# An antibody against a helix-turn-helix protein, mutant by mutant

The surface this antibody covered was mostly helical, with a hydrophobic patch, a short loop and charged side chains on either flank. It belonged to an HTH cro/C1-type domain-containing protein from Alicyclobacillaceae.

Target: MSDLQKYLEKRLENHEFRKAWEESRLEHEVARQLIQLRMKSGLTQEQLAEKVHTKQSEIARIENGKQNISIDKLKKIAEAMGGTVDIQITSVPECQKQ

Starting antibody Fv: VH: EVQLVESGGGLVKPGGSLRLSCAASGYTFTDYSIHWVRQAPGKGLEWIGYIYPYNDYTHYNEKFKTRFTISVDKAKNSAYLQMNSLRAEDTAVYYCTRNLFPTNVLAYWGQGTLVTVSS VL: DIQMTQSPSSLSASVGDRVTITCRASEDIDDFLAWYQQKPGKVPKLLIYDASILETGVPSRFSGTGSGTDYTLTISSLQPEDVATYFCQQYLEHPYTFGQGTKLEIK

This is the structural model for those sequences.
């Protein structure tokens, strides 16, 4: 089990975090993927911040789920780590009435 | 089990130099940052800086940047703190620490090594 | 730099008492706050991180609350082994900074 998985499992034991996580699942999933990409790229938060011309503390907030991220900023951050952003938006099938 | 063991402390005269070592074990050395923190006797804690062994990136508290250098030897799973131009106010216990990824909190601490700067 | 100010600097309490220690940051630190315990002659030990998350192995009598700039460490029922100096620390922004410490003694 990765350290990231261990951390998330422990955080989800906290009732208040679990409630917030359910209400903002997409933001937390984005944060999780950014953390994983940064680890694979071998960059510190400082190094990433320098590449995208922001403060290290802003990267920390984004990775902790404390800050919403615009699509433009998400793209810049992913590209600075050698990644790309692909977004899939799908419809939910309507329930069929009898 | 994560273990950090500092060594290399001792008595040094003002203006002298000393290199501290931090031997790490129980985890993949290149996956986590190593931080140095010091504590003067009976006083609070002061963050010195970190190194990320994956790529040797360092970041320092500006207070120490000109006199202290952090480095690693990946083959020995060890980090080092080179201290130059030592002063009496540098007398402290020096700790190496490791973060609790993905957060940056300092979760693992070594036992510390005492540096005394005195005539 | 983000300055961390603890209150009180020292306190004395009896076994079984509820103890609170406060920590104020000079700027909003968004819950990037840790509490450490340092028993006499020992190294600092992480108690709480992210303001409210209890580290593994830490007794449940310890808790952390707060947000923004104001944070509190609470010991619900003081035990003799809780004699220590307690430090808060922000880890949002480098340089990381610590409060000056609160020395807790048993009457």
């Amino acid at each position: 089990m990765s350290d990231l998985q261990k951390y998330l499992e422990k955080r989800l034991e906290n009732h208040e975090f679990r409630k917030a996580w359910e209400e903002s699942r997409l933001e937390h999933e984005v944060a999780r993927q950014l953390i994983q990409l940064r680890m694979k790229s071998g960059l510190t938060q400082e190094q990433l911040a320098e590449k995208v011309h922001t403060k290290q503390s802003e990267i920390a907030r984004i990775e902790n789920g404390k800050q919403n991220i615009s699509i433009d900023k998400l793209k810049k951050i992913a590209e600075a780590m050698g990644g790309t952003v692909d977004i899939q938006i799908t419809s939910v099938p309507e329930c069929q009435k009898q | 089990e994560v273990q950090l063991v500092e060594s290399g402390g001792g008595l040094v005269k003002p203006g002298g130099s000393l290199r501290l070592s931090c031997a790490a074990s129980g985890y993949t050395f290149t996956d986590y940052s190593i931080h140095w923190v010091r504590q003067a006797p009976g006083k609070g804690l002061e963050w010195i800086g970190y190194i990320y062994p994956y790529n040797d990136y360092t970041h320092y508290n500006e207070k120490f940047k000109t006199r202290f250098t952090i480095s690693v030897d990946k083959a020995k799973n060890s980090a080092y703190l080179q201290m130059n131009s030592l002063r009496a106010e540098d007398t402290a216990v020096y700790y190496c620490t490791r973060n609790l990824f993905p957060t940056n909190v300092l979760a693992y601490w070594g036992q510390g090594t005492l540096v005394t700067v005195s005539s | 730099d983000i300055q961390m100010t603890q209150s009180p600097s020292s306190l004395s309490a009896s076994v079984g008492d509820r103890v609170t220690i406060t920590c104020r940051a000079s700027e909003d630190i968004d819950d990037f706050l840790a509490w450490y315990q340092q028993k006499p002659g020992k190294v600092p030990k992480l108690l709480i991180y992210d303001a409210s998350i209890l580290e593994t192995g830490v007794p449940s009598r310890f808790s952390g609350t707060g947000s923004g700039t104001d944070y509190t460490l609470t010991i619900s029922s003081l035990q003799p082994e809780d004699v220590a100096t307690y430090f808060c620390q922000q880890y949002l922004e480098h340089p990381y900074t610590f409060g000056q410490g609160t020395k807790l003694e048993i009457k």

All structures and changes in binding were computed, not measured. H: and L: mark heavy- and light-chain residues, numbered sequentially along each chain, and unprefixed residues are the target's. Each mutant was built on and compared with the working design, the best so far.

## 1. H:Y54->R + H:N104->S + L:I53->L

H:Y54 rested on G42, H:N104 hydrogen-bonded to Q45, and L:I53 lay against K10 and R11. The prediction was that binding stayed about level, so nothing was kept. The arginine bonded to the M39 and K40 backbone, the serine barely reached Q45, and the leucine kept isoleucine's partners. Gains and losses may have cancelled.

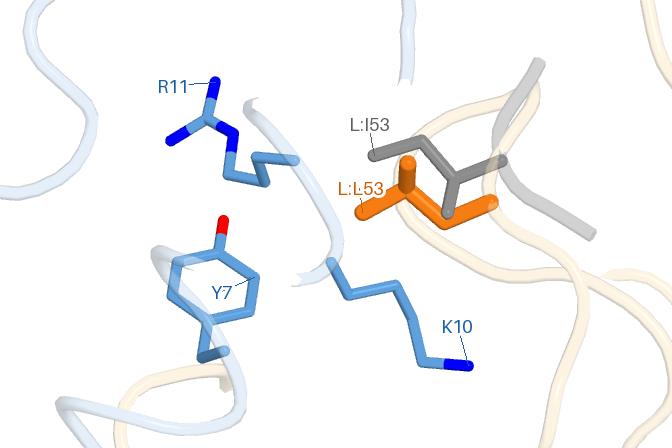
L:I53->L beside Y7, K10 and R11, with the old side chain gray, the new one orange and the target blue. Here and below, any dashes link polar atoms that lie close in one sampled model; only those that persist from model to model count as bonds in the text.

## 2. H:Y57->L + L:F32->L + L:L92->N

H:Y57 covered T44, E46 and Q47 and bonded to E50. L:F32 lay across A60, R61 and N64, while L:L92 touched S57 and R61 and made a backbone hydrogen bond to Q56. Predicted affinity trailed the working design's badly. No reliable pose emerged, but losing aromatic rings on both chains was a plausible cause.

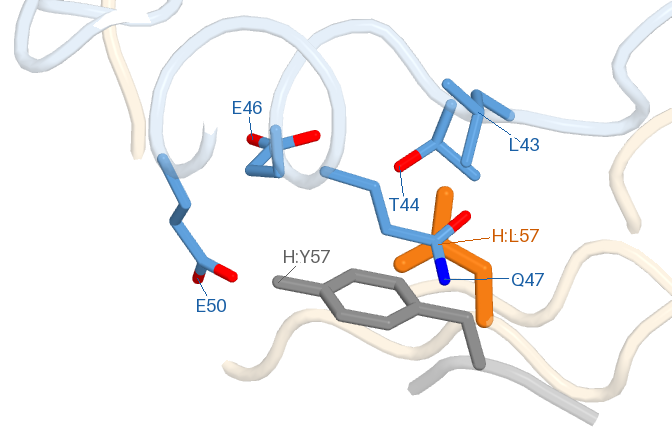
H:Y57->L, laid onto the earlier pose, near T44, E46, Q47 and E50.

## 3. H:D56->G + L:D31->R + L:Y96->L

L:D31 formed a salt bridge with K66, whereas H:D56 and L:Y96 had no lasting target contact. With these mutations, predicted binding rose, and all were carried forward. L:R31 paired with E16, while L:F32 picked up K66. The charge reversal may have found a better partner, though the other mutations, still out of contact, could have helped indirectly.

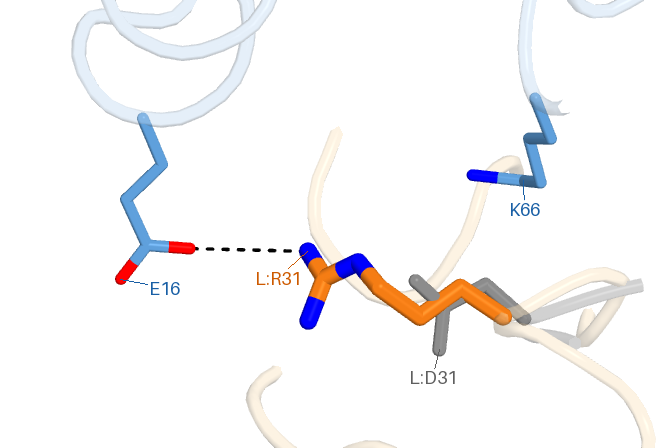
L:D31->R with E16 and K66.

## 4. H:Y54->R + L:H94->T

H:Y54 sat on G42, and L:H94 leaned on E46 and bonded to it and, through backbone, to Q56. The pair was expected to strengthen binding and joined the working design. Threonine preserved those bonds, and arginine added one to the M39 backbone. Arginine suits exposed carbonyls at a helix end, but mutant 1 had carried it without net gain, so the credit remained uncertain.

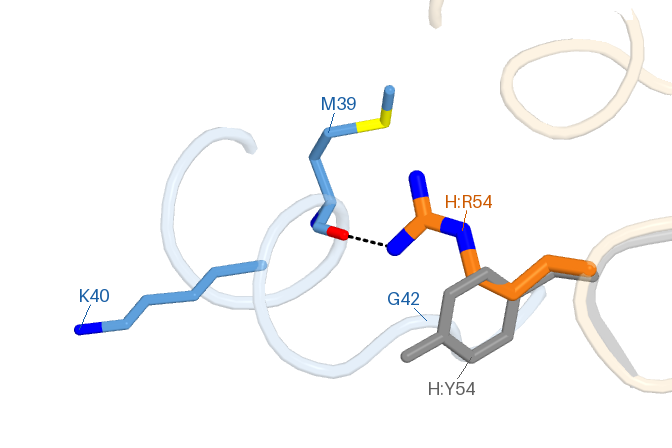
H:Y54->R with M39, K40 and G42.

## 5. H:N55->F + H:Y57->L + L:D30->Q

H:N55 bonded to Q47 and the G42 backbone, H:Y57 to E50, and L:D30 formed a salt bridge with R61. Computed affinity fell far short of the working design's. No pose was trustworthy, though the chemistry suggested a reason: phenylalanine and leucine cannot replace those hydrogen bonds, and glutamine lacks the charge.

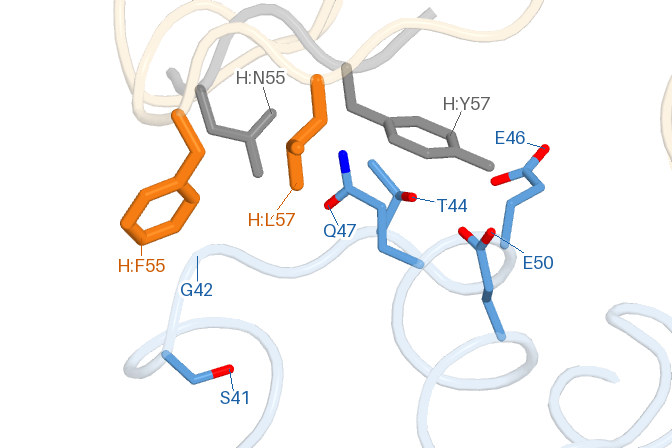
H:Y57->L and H:N55->F near G42, E46, Q47 and E50.

## 6. H:H59->G + H:F101->W + L:D28->E

H:H59 leaned on E46, H:F101 nestled against D3, L4, I35 and M39, and L:D28 grazed R61. With these changes, modelled binding fell. Tryptophan kept phenylalanine's partners and L:E28 remained peripheral, while glycine nearly lost E46. That loss, or the larger ring's bulk, may have been responsible.

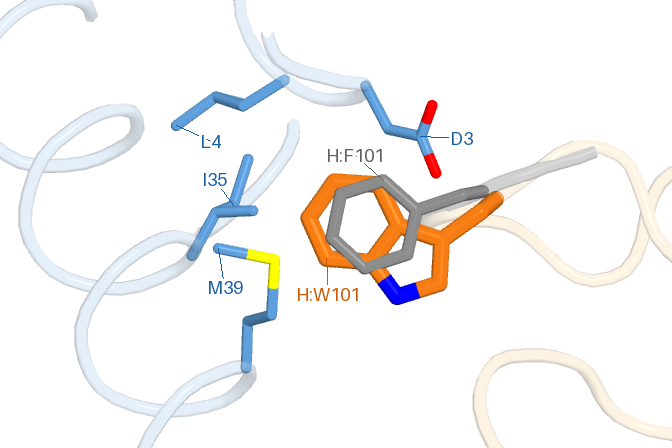
H:F101->W with D3, L4, I35 and M39.

## 7. H:Y32->H + H:R54->Y + L:L92->Q

H:Y32 bonded to D3, H:R54 to the M39 backbone, and L:L92 touched Q56, S57 and R61. The combination was predicted to weaken binding greatly. Histidine held on to D3, but tyrosine gave up the M39 bond and glutamine retained only S57. Those last two changes were the likelier causes.

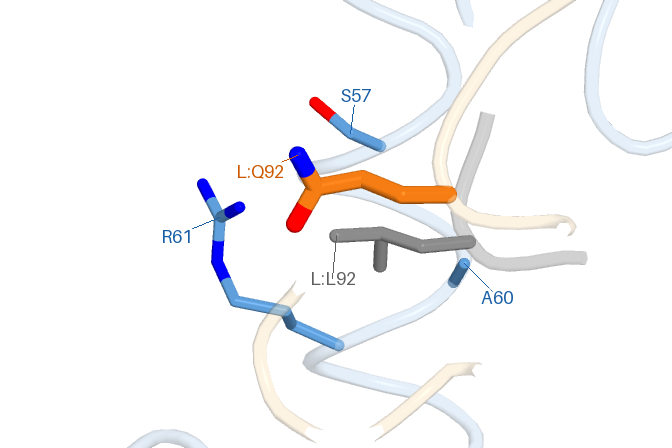
L:L92->Q with S57, A60 and R61.

## 8. H:F101->W + L:D30->E + L:T94->D

H:F101 occupied the hydrophobic patch, L:D30 paired with R61, and L:T94 bonded to E46 and Q56. Expected affinity lay far below the working design's. Tryptophan and glutamate preserved the main contacts, but L:D94 lost its hydrogen bonds and put a negative charge beside E46, where repulsion probably hurt.

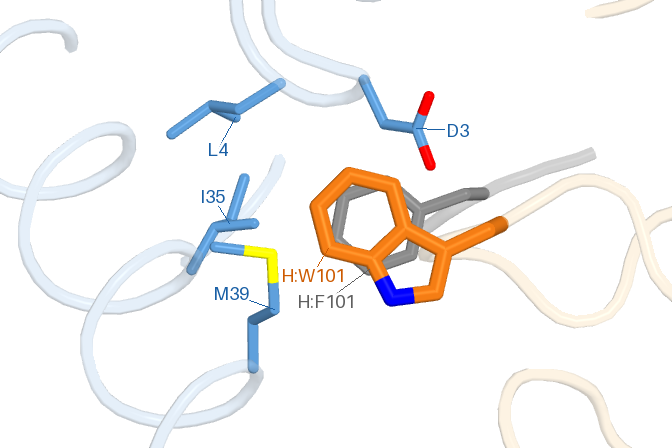
H:F101->W against D3, L4, I35 and M39.

## 9. H:Y50->R + L:F32->G + L:Y49->R

H:Y50 lay against and bonded to T44 and E46, L:F32 spanned A60, R61, N64 and K66, and framework residue L:Y49 skimmed Y7, K10 and R11. With these replaced, predicted binding dropped steeply. The pose was too uncertain to read, though removing two well-seated rings may have cost too much packing.

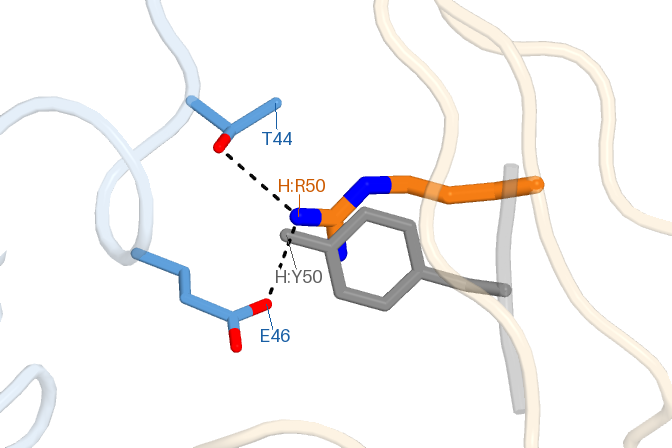
H:Y50->R near T44 and E46.

## 10. H:Y50->T + H:F101->W + L:D30->N

H:Y50 gripped T44 and E46, H:F101 covered the hydrophobic patch, and L:D30 paired with R61. The calculation pointed to much weaker binding. Threonine, apparently too short, lost the target, and tryptophan retained only I35 and M39. Asparagine reduced the R61 salt bridge to a hydrogen bond. Each could have contributed.

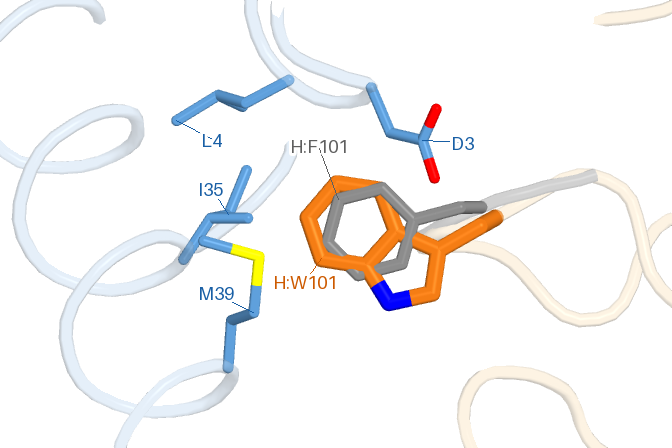
H:F101->W near D3, L4, I35 and M39.

## 11. H:Y52->H + L:F32->V + L:Y49->L

H:Y52 rested on G42 and T44, L:F32 lay over R61 and its neighbors, and L:Y49 brushed Y7, K10 and R11. Modelled affinity lagged far behind the working design's. Histidine bonded to the G42 backbone and leucine settled on Y7, but valine only grazed N64. Losing the broad face of L:F32 probably outweighed those gains.

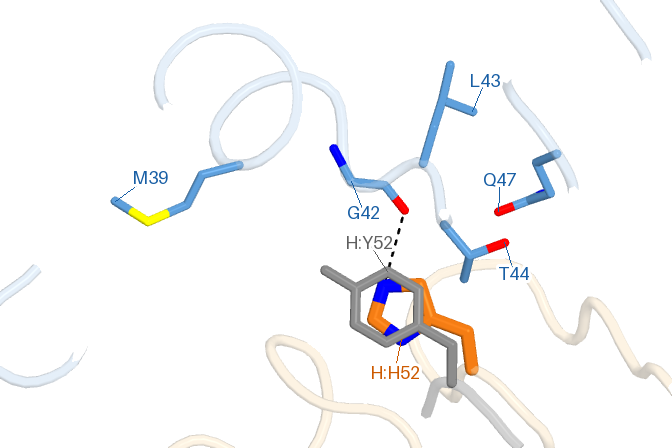
H:Y52->H with G42, L43 and T44.

## 12. H:Y52->K + L:I53->F + L:L54->F

H:Y52 covered G42 and T44, L:I53 touched K10, R11 and N14, and L:L54 made a backbone bond to K10. With these substitutions, computed binding fell sharply. Without a dependable pose, contacts could not explain it. Lysine lacks tyrosine's flat face, and the phenylalanines may have crowded their loop.

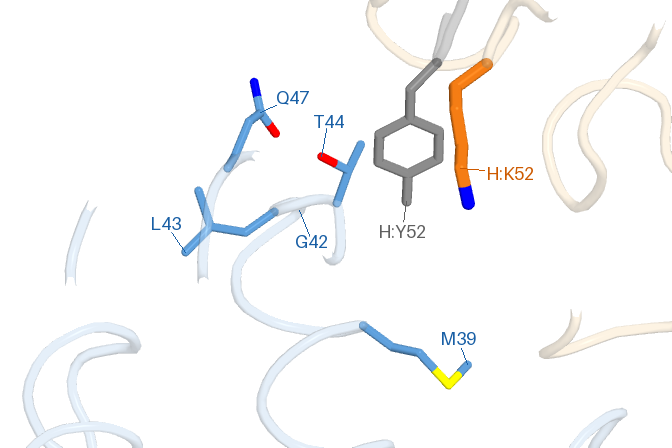
H:Y52->K near G42, L43 and T44.

## 13. H:Y32->H + H:S33->E + H:N99->Q

H:Y32 bonded to D3, while H:S33 and H:N99 had no stable target contact. The set was predicted to strengthen binding and became the working design. Histidine both bonded to and leaned on D3, glutamate brushed T44, and glutamine stayed out of contact. Nearby, H:Y52 gained L43. A snugger fit was plausible, though histidine had made the same contacts in mutant 7 and could not take sole credit.

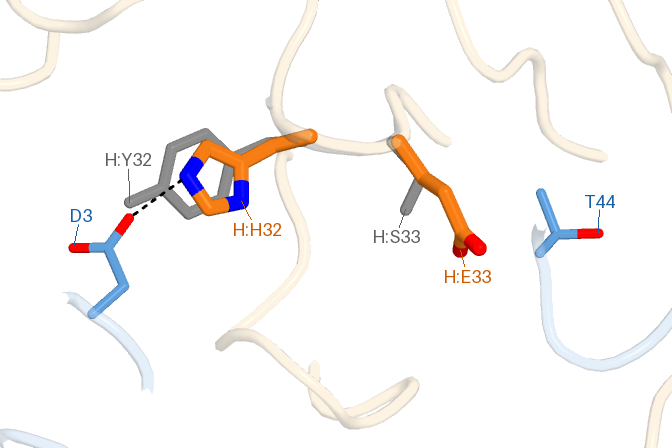
H:Y32->H and H:S33->E with D3 and T44.

## 14. H:Y57->W + L:T56->S + L:L92->Y

H:Y57 lay along E46, Q47 and E50 and bonded to E50, L:T56 skimmed K10, and L:L92 touched Q56, S57 and R61. Predicted affinity was far below the working design's. Serine changed little, but tryptophan lost E46 and the E50 bond, and tyrosine kept only S57. L:T94 also lost its bonds, suggesting that the larger rings disturbed the fit.

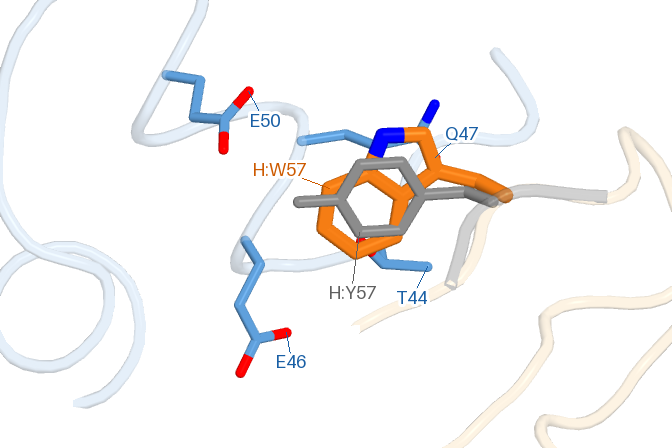
H:Y57->W with E46, Q47 and E50.

## 15. H:H59->Y + L:Y49->L + L:L92->N

H:H59 rested on E46, L:Y49 grazed Y7, K10 and R11, and L:L92 sat against S57 and R61 while bonding to Q56. With these mutations, expected binding declined steeply. Tyrosine kept E46 and leucine met Y7, but asparagine barely reached its neighbors, and the L:D30 salt bridge to R61 disappeared. Loosening around R61 was the likely cost.

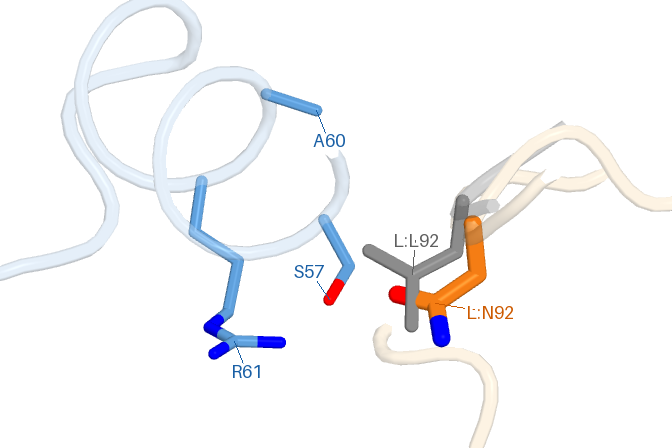
L:L92->N with S57, A60 and R61.

## What this target wants from a binder

Mutant 13, which included the mutations from mutants 3 and 4, was the best design. It had a confidently modelled interface and was predicted to bind far better than the start.

Final design: VH: EVQLVESGGGLVKPGGSLRLSCAASGYTFTDHEIHWVRQAPGKGLEWIGYIYPRNGYTHYNEKFKTRFTISVDKAKNSAYLQMNSLRAEDTAVYYCTRQLFPTNVLAYWGQGTLVTVSS VL: DIQMTQSPSSLSASVGDRVTITCRASEDIDRFLAWYQQKPGKVPKLLIYDASILETGVPSRFSGTGSGTDYTLTISSLQPEDVATYFCQQYLETPLTFGQGTKLEIK

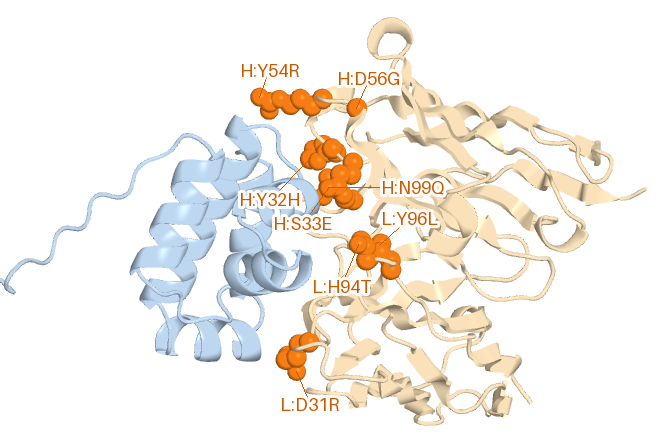
The final complex, with the target pale blue, the binder pale orange and side chains changed from the start as orange spheres.

Mutations always came in groups, so single-position preferences are inferences. The predictions favor tyrosines at H:50, H:52 and H:57 along the target's G42 to E50 stretch, with hydrogen-bond donors H:R54 and H:N55 facing its backbone. They favor phenylalanine at H:101 on the L4, I35 and M39 patch, and phenylalanine at L:32 with leucine at L:92 around R61. Matching polar partners complete the interface: L:D30 for R61, L:R31 for E16, L:D50 for R11, L:T94 for E46 and H:H32 for D3.

The predictions argue against shrinking the well-seated aromatics, enlarging H:57 or H:101 to tryptophan, putting a polar or aromatic residue at L:92, neutralizing L:30, or placing an acid at L:94 beside E46.